# Reshaping a nanobody against a glutathione S-transferase-like protein

Our target is a bacterial glutathione S-transferase-like protein, possibly a single domain of it. The site is a helix bearing arginines and a tryptophan, together with a neighbouring stretch of hydrophobic and acidic residues.

Here is the target: MSKQRLYHLCARDAWRAAASQGRYEGSALDRSDGFIHCSTLEQVEATANRFFAGRTDLVLLTINPARIDGDLRWEAAASRDGELFPHVYGVLPLEAVLSAETWQPDRDGLFRLSVTDDTPL

And here is our starting nanobody: QVQLQESGGGLVQAGGSLRLSCAASGSISSSTVVGWYRQAPGKQRELVAVIFLNWRDYADSVKGRFTISRDNAKNTVYLQMDSLRPEDTAVYYCNAIMARGKAKNYWGQGTQVTVSS

Predicted complex (target, then binder):
Amino acid sequence: MSKQRLYHLCARDAWRAAASQGRYEGSALDRSDGFIHCSTLEQVEATANRFFAGRTDLVLLTINPARIDGDLRWEAAASRDGELFPHVYGVLPLEAVLSAETWQPDRDGLFRLSVTDDTPL
Amino acid sequence: QVQLQESGGGLVQAGGSLRLSCAASGSISSSTVVGWYRQAPGKQRELVAVIFLNWRDYADSVKGRFTISRDNAKNTVYLQMDSLRPEDTAVYYCNAIMARGKAKNYWGQGTQVTVSS
């Protein structure tokens, strides 16, 4: 049973729409791929900088994996040198979301974690 | 079952302030999504502000003038409206989404805000 938080990155407008509907089905990319792309704490900063550098509309969701109703799978990403990433198949219930924070890049357009809570769940 | 009751609407002059309250009859929590919507005559209902956990967001037309907040002890969500303009005239509705299991959507009856020039 996972005891570590998972993280998801999405656009502010997508998150606002999901919050207003009471459920999150993922980004356009997530829906095209068939699962919600998530990260561990150790992965999320690199993911933000690799795919979202300079974005000012990024929202960081912190997720309790024990509250995910769907299937959570750890799968290799070929573009990430075979590293395993958590993928959520299905809808992410809002009750699984522990926090939602706007995440702004620094002056160089890079994302850096400044405050983290990695206390086991 | 949750029932929502808005209050605090009324007539106010441009540049003035009002504070709307949305009191819930059942338990709501910080994980309940609460939004304020408004509908002006002849227009569609639009989102004004939303609160979920520590996250808040606003329609562009009200940023810097309106503030959404929550008092969990009173089971109440507020909309502080400052620097009011005639175009803010509308019926304001509170909406709560209980996302436990299947999302349940609850609406208040609305409160009229009228801003005179």
């Amino acid at each position: 049973m996972s005891k570590q938080r998972l993280y998801h990155l999405c656009a502010r407008d997508a998150w606002r729409a999901a919050a207003s509907q009471g459920r999150y089905e993922g980004s356009a990319l997530d829906r095209s791929d068939g699962f919600i792309h998530c990260s561990t704490l150790e992965q999320v900063e690199a993911t933000a900088n690799r795919f979202f550098a300079g974005r000012t509309d990024l929202v960081l969701l912190t997720i309790n994996p024990a509250r995910i109703d769907g299937d959570l799978r750890w799968e290799a990403a070929a573009s990430r040198d075979g590293e395993l990433f958590p993928h959520v198949y299905g809808v992410l219930p809002l009750e699984a979301v522990l926090s939602a924070e706007t995440w702004q890049p620094d002056r160089d357009g890079l994302f850096r974690l400044s405050v983290t809570d990695d206390t086991p769940l | 079952q949750v029932q929502l009751q808005e209050s605090g609407g009324g007539l106010v002059q441009a540049g003035g302030s009002l504070r709307l309250s949305c009191a819930a009859s059942g338990s709501i929590s910080s994980s309940t999504v609460v939004g304020w919507y408004r509908q002006a005559p002849g227009k569609q209902r639009e989102l004004v502000a939303v609160i979920f956990l520590n996250w808040r967001d606003y329609a562009d037309s009200v940023k810097g003038r309106f503030t959404i907040s929550r008092d969990n002890a009173k089971n109440t969500v507020y909309l502080q409206m400052d620097s009011l303009r005639p175009e803010d005239t509308a019926v304001y509705y509170c909406n709560a989404i209980m996302a436990r299991g299947k999302a349940k959507n609850y609406w208040g009856q609305g409160t009229q805000v009228t801003v005179s020039s």

Numbering runs sequentially along each chain, without an antibody scheme. Every structure and outcome we discuss is computed, not measured. Each round makes swaps in the best binder so far, which we call the parent.

## 1. Positions 56 and 99

We begin with R to T at position 56 and A to S at position 99, and our model suggests that recognition is essentially unaffected. Neither residue at 56 holds a steady contact. In CDR3, the alanine only grazes target G22, L94 and E95, while the serine rests on G22 and hydrogen bonds to E95. Binder R100 adds a backbone hydrogen bond to E95 too. These bonds bring no clear gain, so we keep the parent.

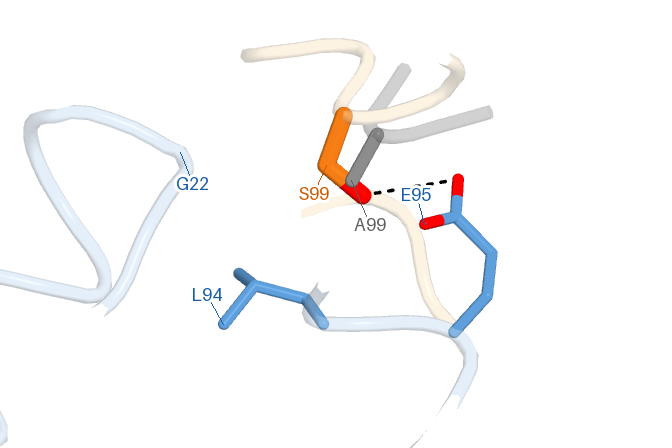
A to S at position 99 beside target G22, L94 and E95, with the old side chain gray, the new one orange and the target blue. Each close-up shows one of several predicted models, with close polar atoms joined by dashes; only those that persist from model to model count as bonds in the text.

## 2. Positions 52 and 100

We try F to M at position 52 and R to H at position 100, and binding drops sharply, per the model. The parent's F52, in CDR2, lies against target W15, L94 and V97, while its R100 just brushes E95. The variant has no reliable placement. Perhaps flexible methionine cannot replace a flat ring on this hydrophobic patch, though either swap could be responsible.

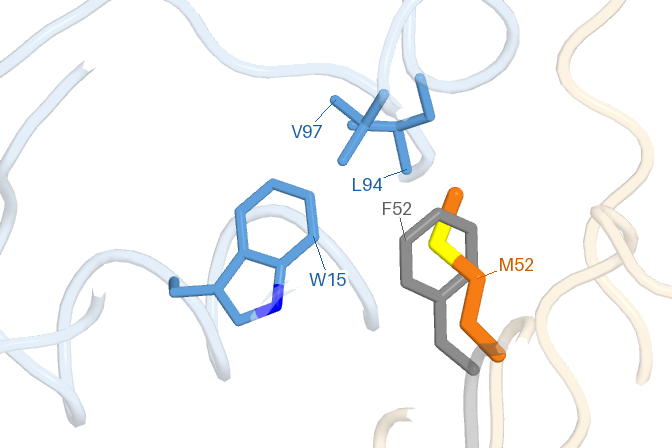
F to M at position 52, with target W15, L94 and V97.

## 3. Positions 52 and 53

F to S at position 52 with L to W at position 53 is expected to weaken binding greatly. We get no trustworthy complex. Serine offers little to cover the patch under F52, and tryptophan may crowd target V97, L98 and S99, where the leucine sits.

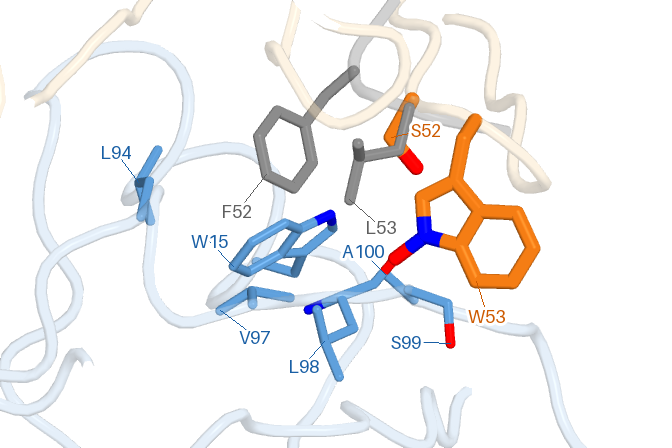
F to S at position 52 and L to W at position 53, with target W15, L94 and V97 through A100.

## 4. Positions 53 and 99

Now take L to D at position 53 and A to I at position 99: predicted binding goes far down, with no convincing fit. Aspartate brings a charge to the leucine's largely nonpolar surroundings. Isoleucine adds a branched side chain near target G22, L94 and E95. Either might be costly.

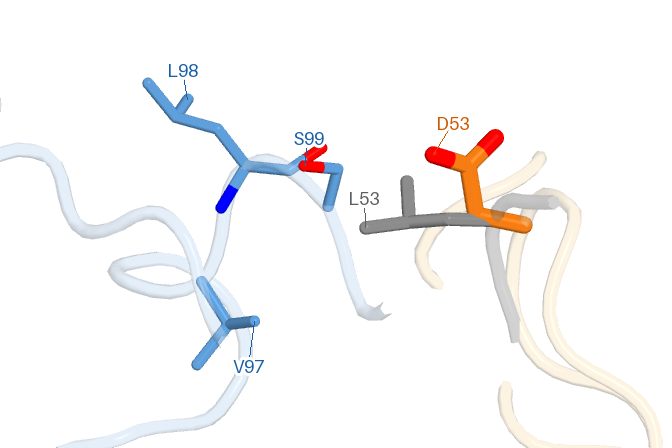
L to D at position 53, with target V97, L98 and S99.

## 5. Positions 50 and 57

With V to I at position 50 and D to E at position 57, the modelled interaction is strongly disfavoured. In the parent, V50 skims target R16, and D57 forms salt bridges with target R12 and R16. Both swaps merely add a carbon, yet the model cannot place the variant securely. Since the charge is preserved, I suspect geometry matters here.

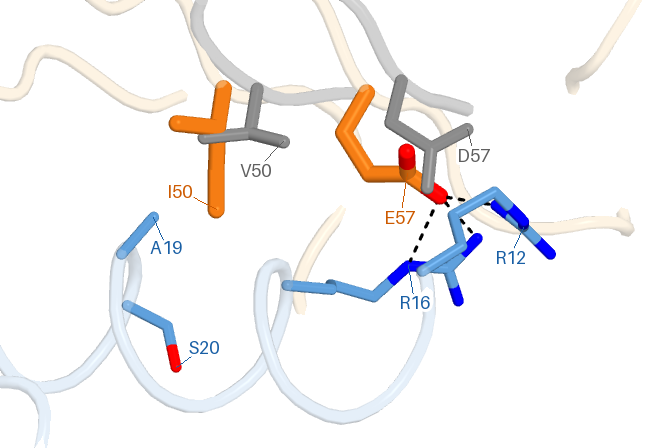
V to I at position 50 and D to E at position 57, with target R12, R16, A19 and S20.

## 6. Positions 52 and 97

Our model suggests that F to L at position 52 with I to L at position 97 severely hinders recognition. The first removes the ring next to target W15. The second moves a branch point where binder I97 meets target S20, Q21 and G22. No dependable complex emerges, which hints that being hydrophobic is not enough without the matching shape.

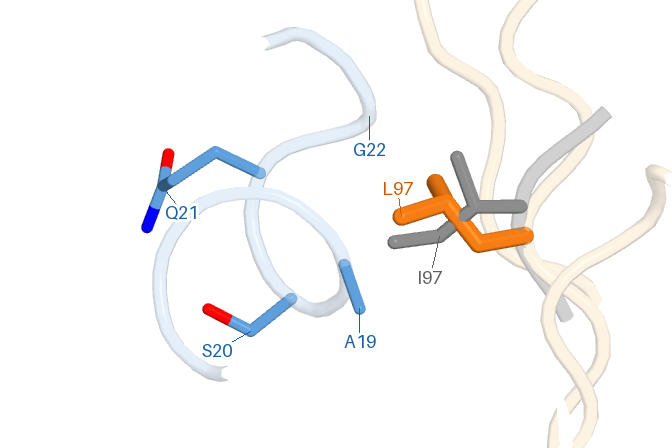
I to L at position 97, with target A19 through G22.

## 7. Positions 54, 57 and 99

We try N to P at position 54, D to G at position 57 and A to V at position 99, and computed binding falls steeply. The parent's N54 and A99 make only glancing contacts. Glycine gives up the salt bridges of D57, and proline may distort CDR2. With the placement uncertain, we cannot apportion the damage.

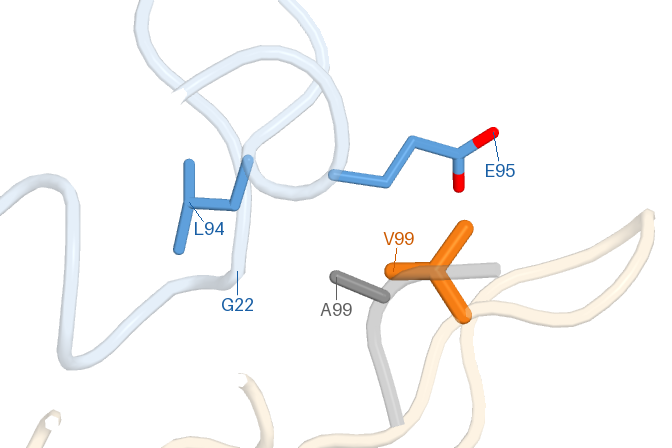
A to V at position 99, laid onto the earlier design's pose, with target G22, L94 and E95.

## 8. Positions 54 and 103

N to T at position 54 with A to V at position 103 is expected to improve binding. The asparagine grazes target S99, A100 and E101, and the threonine grazes only A100. In CDR3, valine settles onto target G22, which alanine hardly reaches, and binder A99 now rests there too. Glycine leaves backbone exposed for a neighbour to cover, which may explain the gain, though neither swap is tested alone. This becomes the parent.

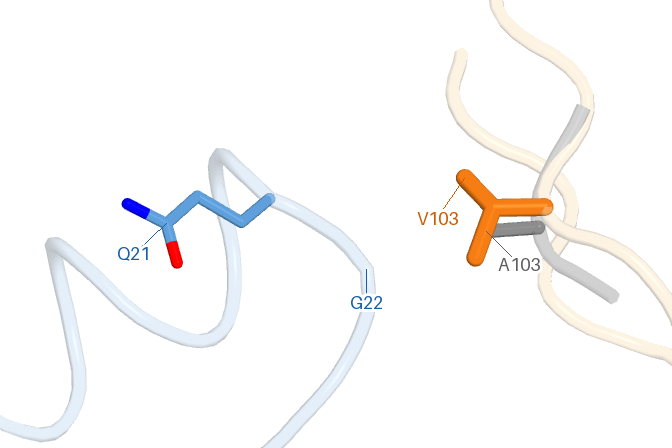
A to V at position 103, with target Q21 and G22.

## 9. Positions 53 and 54

For L to H at position 53 and T to I at position 54, predicted binding goes down a long way. Histidine keeps the leucine's contacts with target L98 and S99 and hydrogen bonds to the L98 backbone, but leaves V97. Isoleucine reaches target E101. Meanwhile, binder V50 and D57 stop packing against target R16, so the local gains may come at the expense of the fit along the helix.

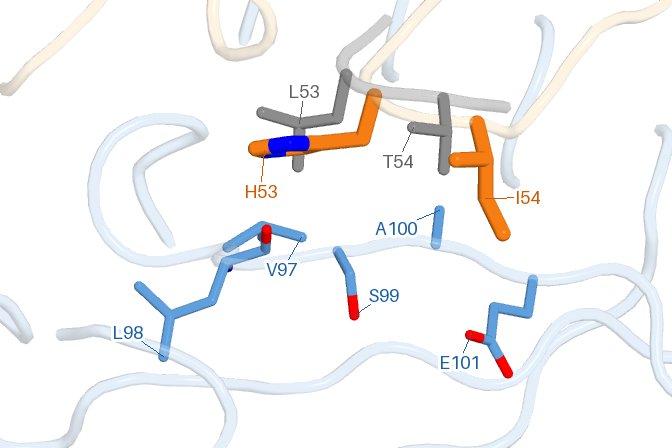
L to H at position 53 and T to I at position 54, with target V97 through E101.

## 10. Positions 32, 53 and 99

Under T to N at position 32, L to G at position 53 and A to S at position 99, the modelled interaction is about unchanged. Position 32 has no lasting contact either way. Glycine abandons target V97, L98 and S99, and the serine sits more loosely on G22 and L94 than the alanine does. So the leucine's contacts look dispensable. The parent stays.

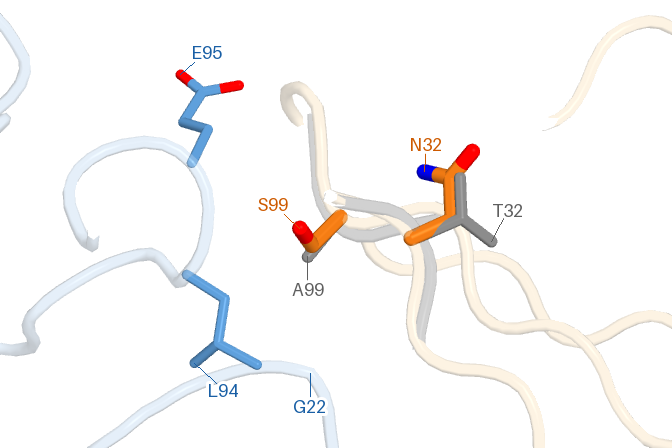
T to N at position 32 and A to S at position 99, with target G22, L94 and E95.

## 11. Positions 33, 56 and 99

Our model suggests that V to A at position 33, R to T at position 56 and A to S at position 99 together enhance recognition. The smaller residue at 33, in CDR1, still touches target A19, and position 56 still has no steady partner. Serine keeps the contacts with target G22 and L94 and adds a hydrogen bond to the L94 backbone. Binder W55 gains target V59 and a hydrogen bond to T102, while binder L53 lets go of V97.

The swaps at 56 and 99 are neutral in round 1, so trimming position 33 may let the binder seat better, but that comparison involves a different parent. We carry all three forward.

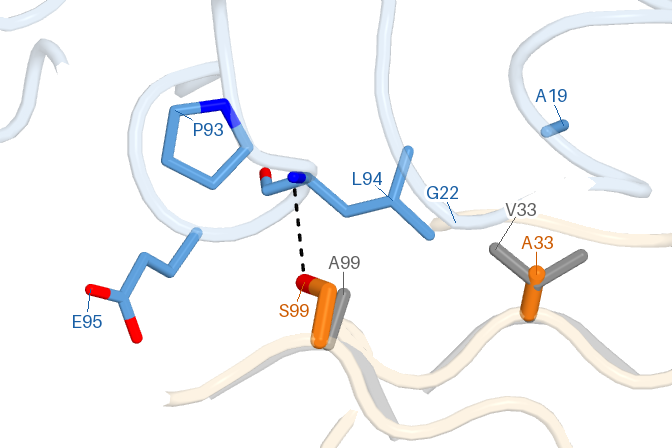
V to A at position 33 and A to S at position 99, with target A19, G22, P93, L94 and E95.

## 12. Positions 33, 97 and 99

We try A to Y at position 33, I to L at position 97 and S to V at position 99, and binding plunges, per the model. No credible arrangement is found. Tyrosine may be too large opposite target A19, leucine reshapes the contact with S20, and valine lacks the hydroxyl for bonding to the L94 backbone.

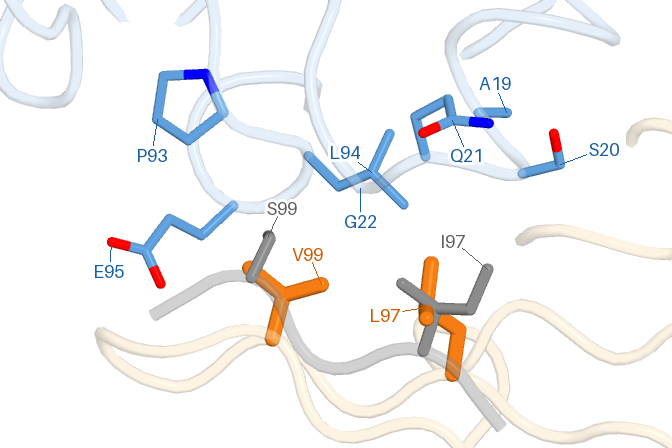
I to L at position 97 and S to V at position 99, with target A19 through G22 and P93 through E95.

## 13. Positions 33, 57 and 97

A to L at position 33, D to T at position 57 and I to F at position 97 are expected to weaken binding drastically. The model cannot settle on a complex. Larger side chains now replace those facing target A19 and S20, and neutral threonine cannot form salt bridges with R12 and R16. Crowding and lost charge are both plausible causes.

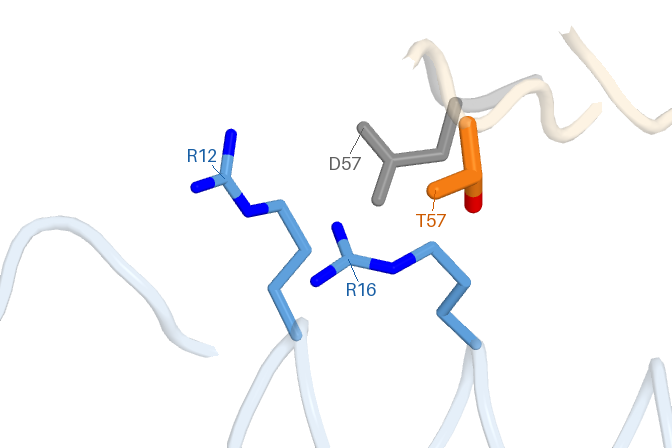
D to T at position 57, laid onto the earlier design's pose, with target R12 and R16.

## 14. Positions 34 and 53

Consider V to L at position 34 and L to G at position 53: predicted binding goes up. Neither new residue has a steady target contact, and glycine gives up target L98 and S99. Binder S99 picks up target P93 but loses its packing against G22 and its hydrogen bond to L94. These contacts do not explain the gain; the loops may simply sit more comfortably. This is our new parent.

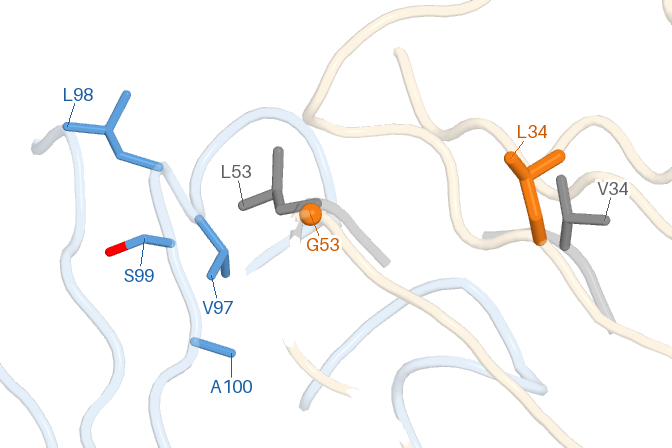
V to L at position 34 and L to G at position 53, with target V97 through A100.

## 15. Positions 57 and 97

With D to W at position 57 and I to L at position 97, the computed interaction is heavily disfavoured. Leucine extends the contact from target S20 to Q21, G22 and L94. Tryptophan still lies against target R12 and R16 and removes a like-charge approach to D13, but the salt bridges are gone. Their loss is a likely cause, although every variant with leucine at 97 also fares badly.

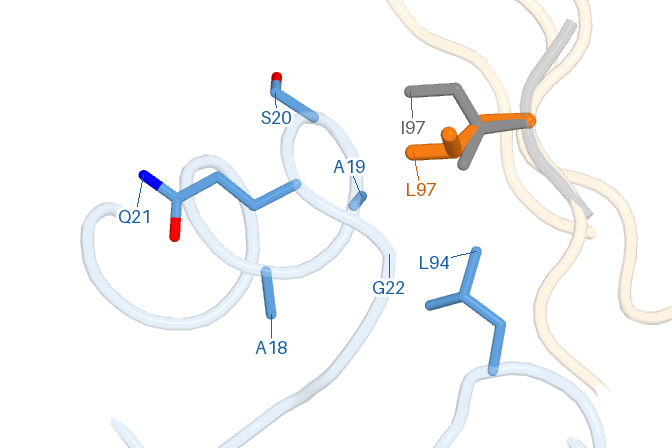
I to L at position 97, with target A18 through G22 and L94.

## 16. Positions 31 and 99

Our model suggests that S to Q at position 31 with S to Y at position 99 leaves recognition much as it is. Where serine at 31 only skims the surface, glutamine lies against target L94 and E95 and hydrogen bonds to the backbone of V97 and L98. Tyrosine keeps target P93 but loses L94 and the serine's hydrogen bond to the G22 backbone. The changes may cancel, and we keep the parent.

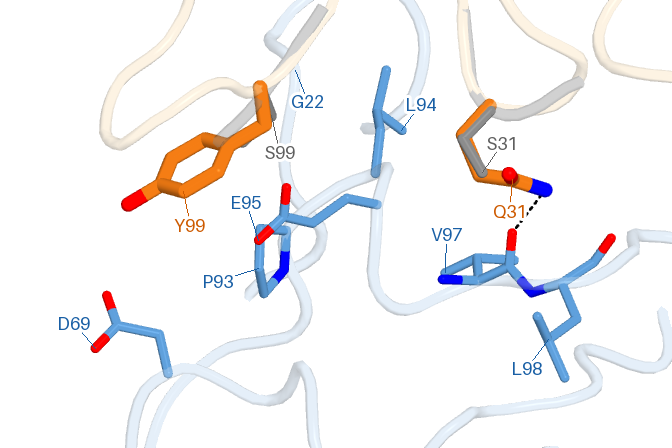
S to Q at position 31 and S to Y at position 99, with target G22, P93 through E95, V97 and L98.

## 17. Positions 33, 52 and 99

We try A to T at position 33, F to L at position 52 and S to Y at position 99, and modelled binding drops markedly. Threonine adds a hydrogen bond to the target's A19 backbone. Leucine keeps target W15 and L94 but trades V97 for A19, and tyrosine leaves G22, P93 and L94 for R23. Binder S31 gains target L94 and E95, yet binder W55 loses V59, E101 and its hydrogen bond to T102. The binder seems to shift at that tryptophan's expense.

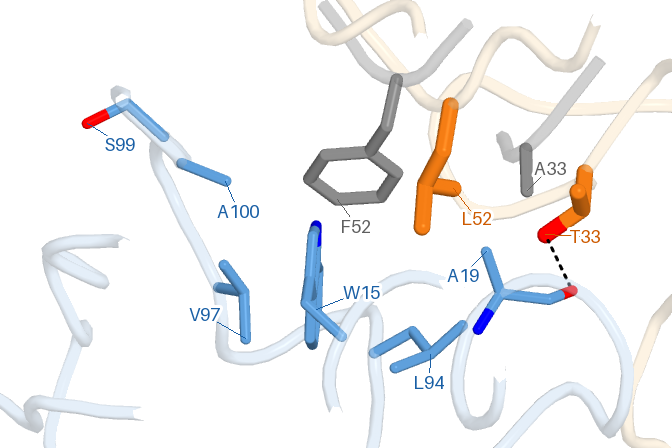
A to T at position 33 and F to L at position 52, with target W15, A19, L94, V97, S99 and A100.

## What this target wants

The best design comes from round 14, carrying the swaps of rounds 8, 11 and 14. It is predicted to bind far better than the start, with a confidently modelled interface.

Its sequence is: QVQLQESGGGLVQAGGSLRLSCAASGSISSSTALGWYRQAPGKQRELVAVIFGTWTDYADSVKGRFTISRDNAKNTVYLQMDSLRPEDTAVYYCNAIMSRGKVKNYWGQGTQVTVSS

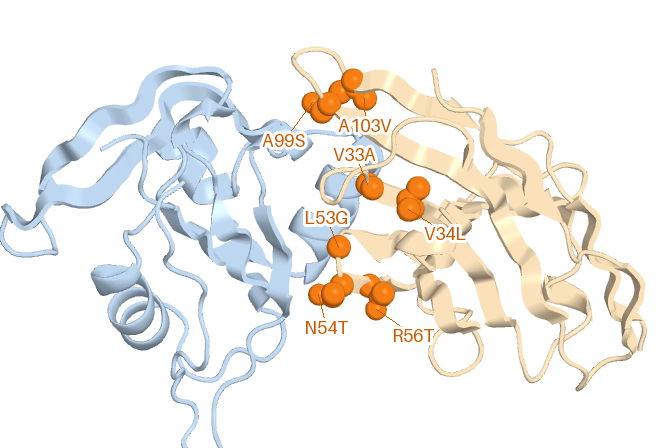
The whole final complex, with the target pale blue, the binder pale orange and the side chains that differ from the start as orange spheres.

The predictions favour an interface built on CDR2. Binder F52 supplies a ring for target W15, L94 and V97. Binder W55, never swapped, spans target W15, R16, V59, A100 and E101 and hydrogen bonds to T102. Binder D57 offers a short acidic side chain to target R12 and R16, with framework L47 also against R16.

Around that core, they favour compact residues in the binder: alanine at 33 opposite target A19, glycine at 53, isoleucine at 97 on S20, serine at 99 near P93 and L94, and valine at 103 over G22.

They disfavour variants that replace F52, D57 or I97, enlarge the alanine at 33, or put an aromatic or acidic residue at 53. Because the swaps always come in groups, these are patterns and not isolated effects. And an added hydrogen bond or a broader contact does not, by itself, promise better predicted binding.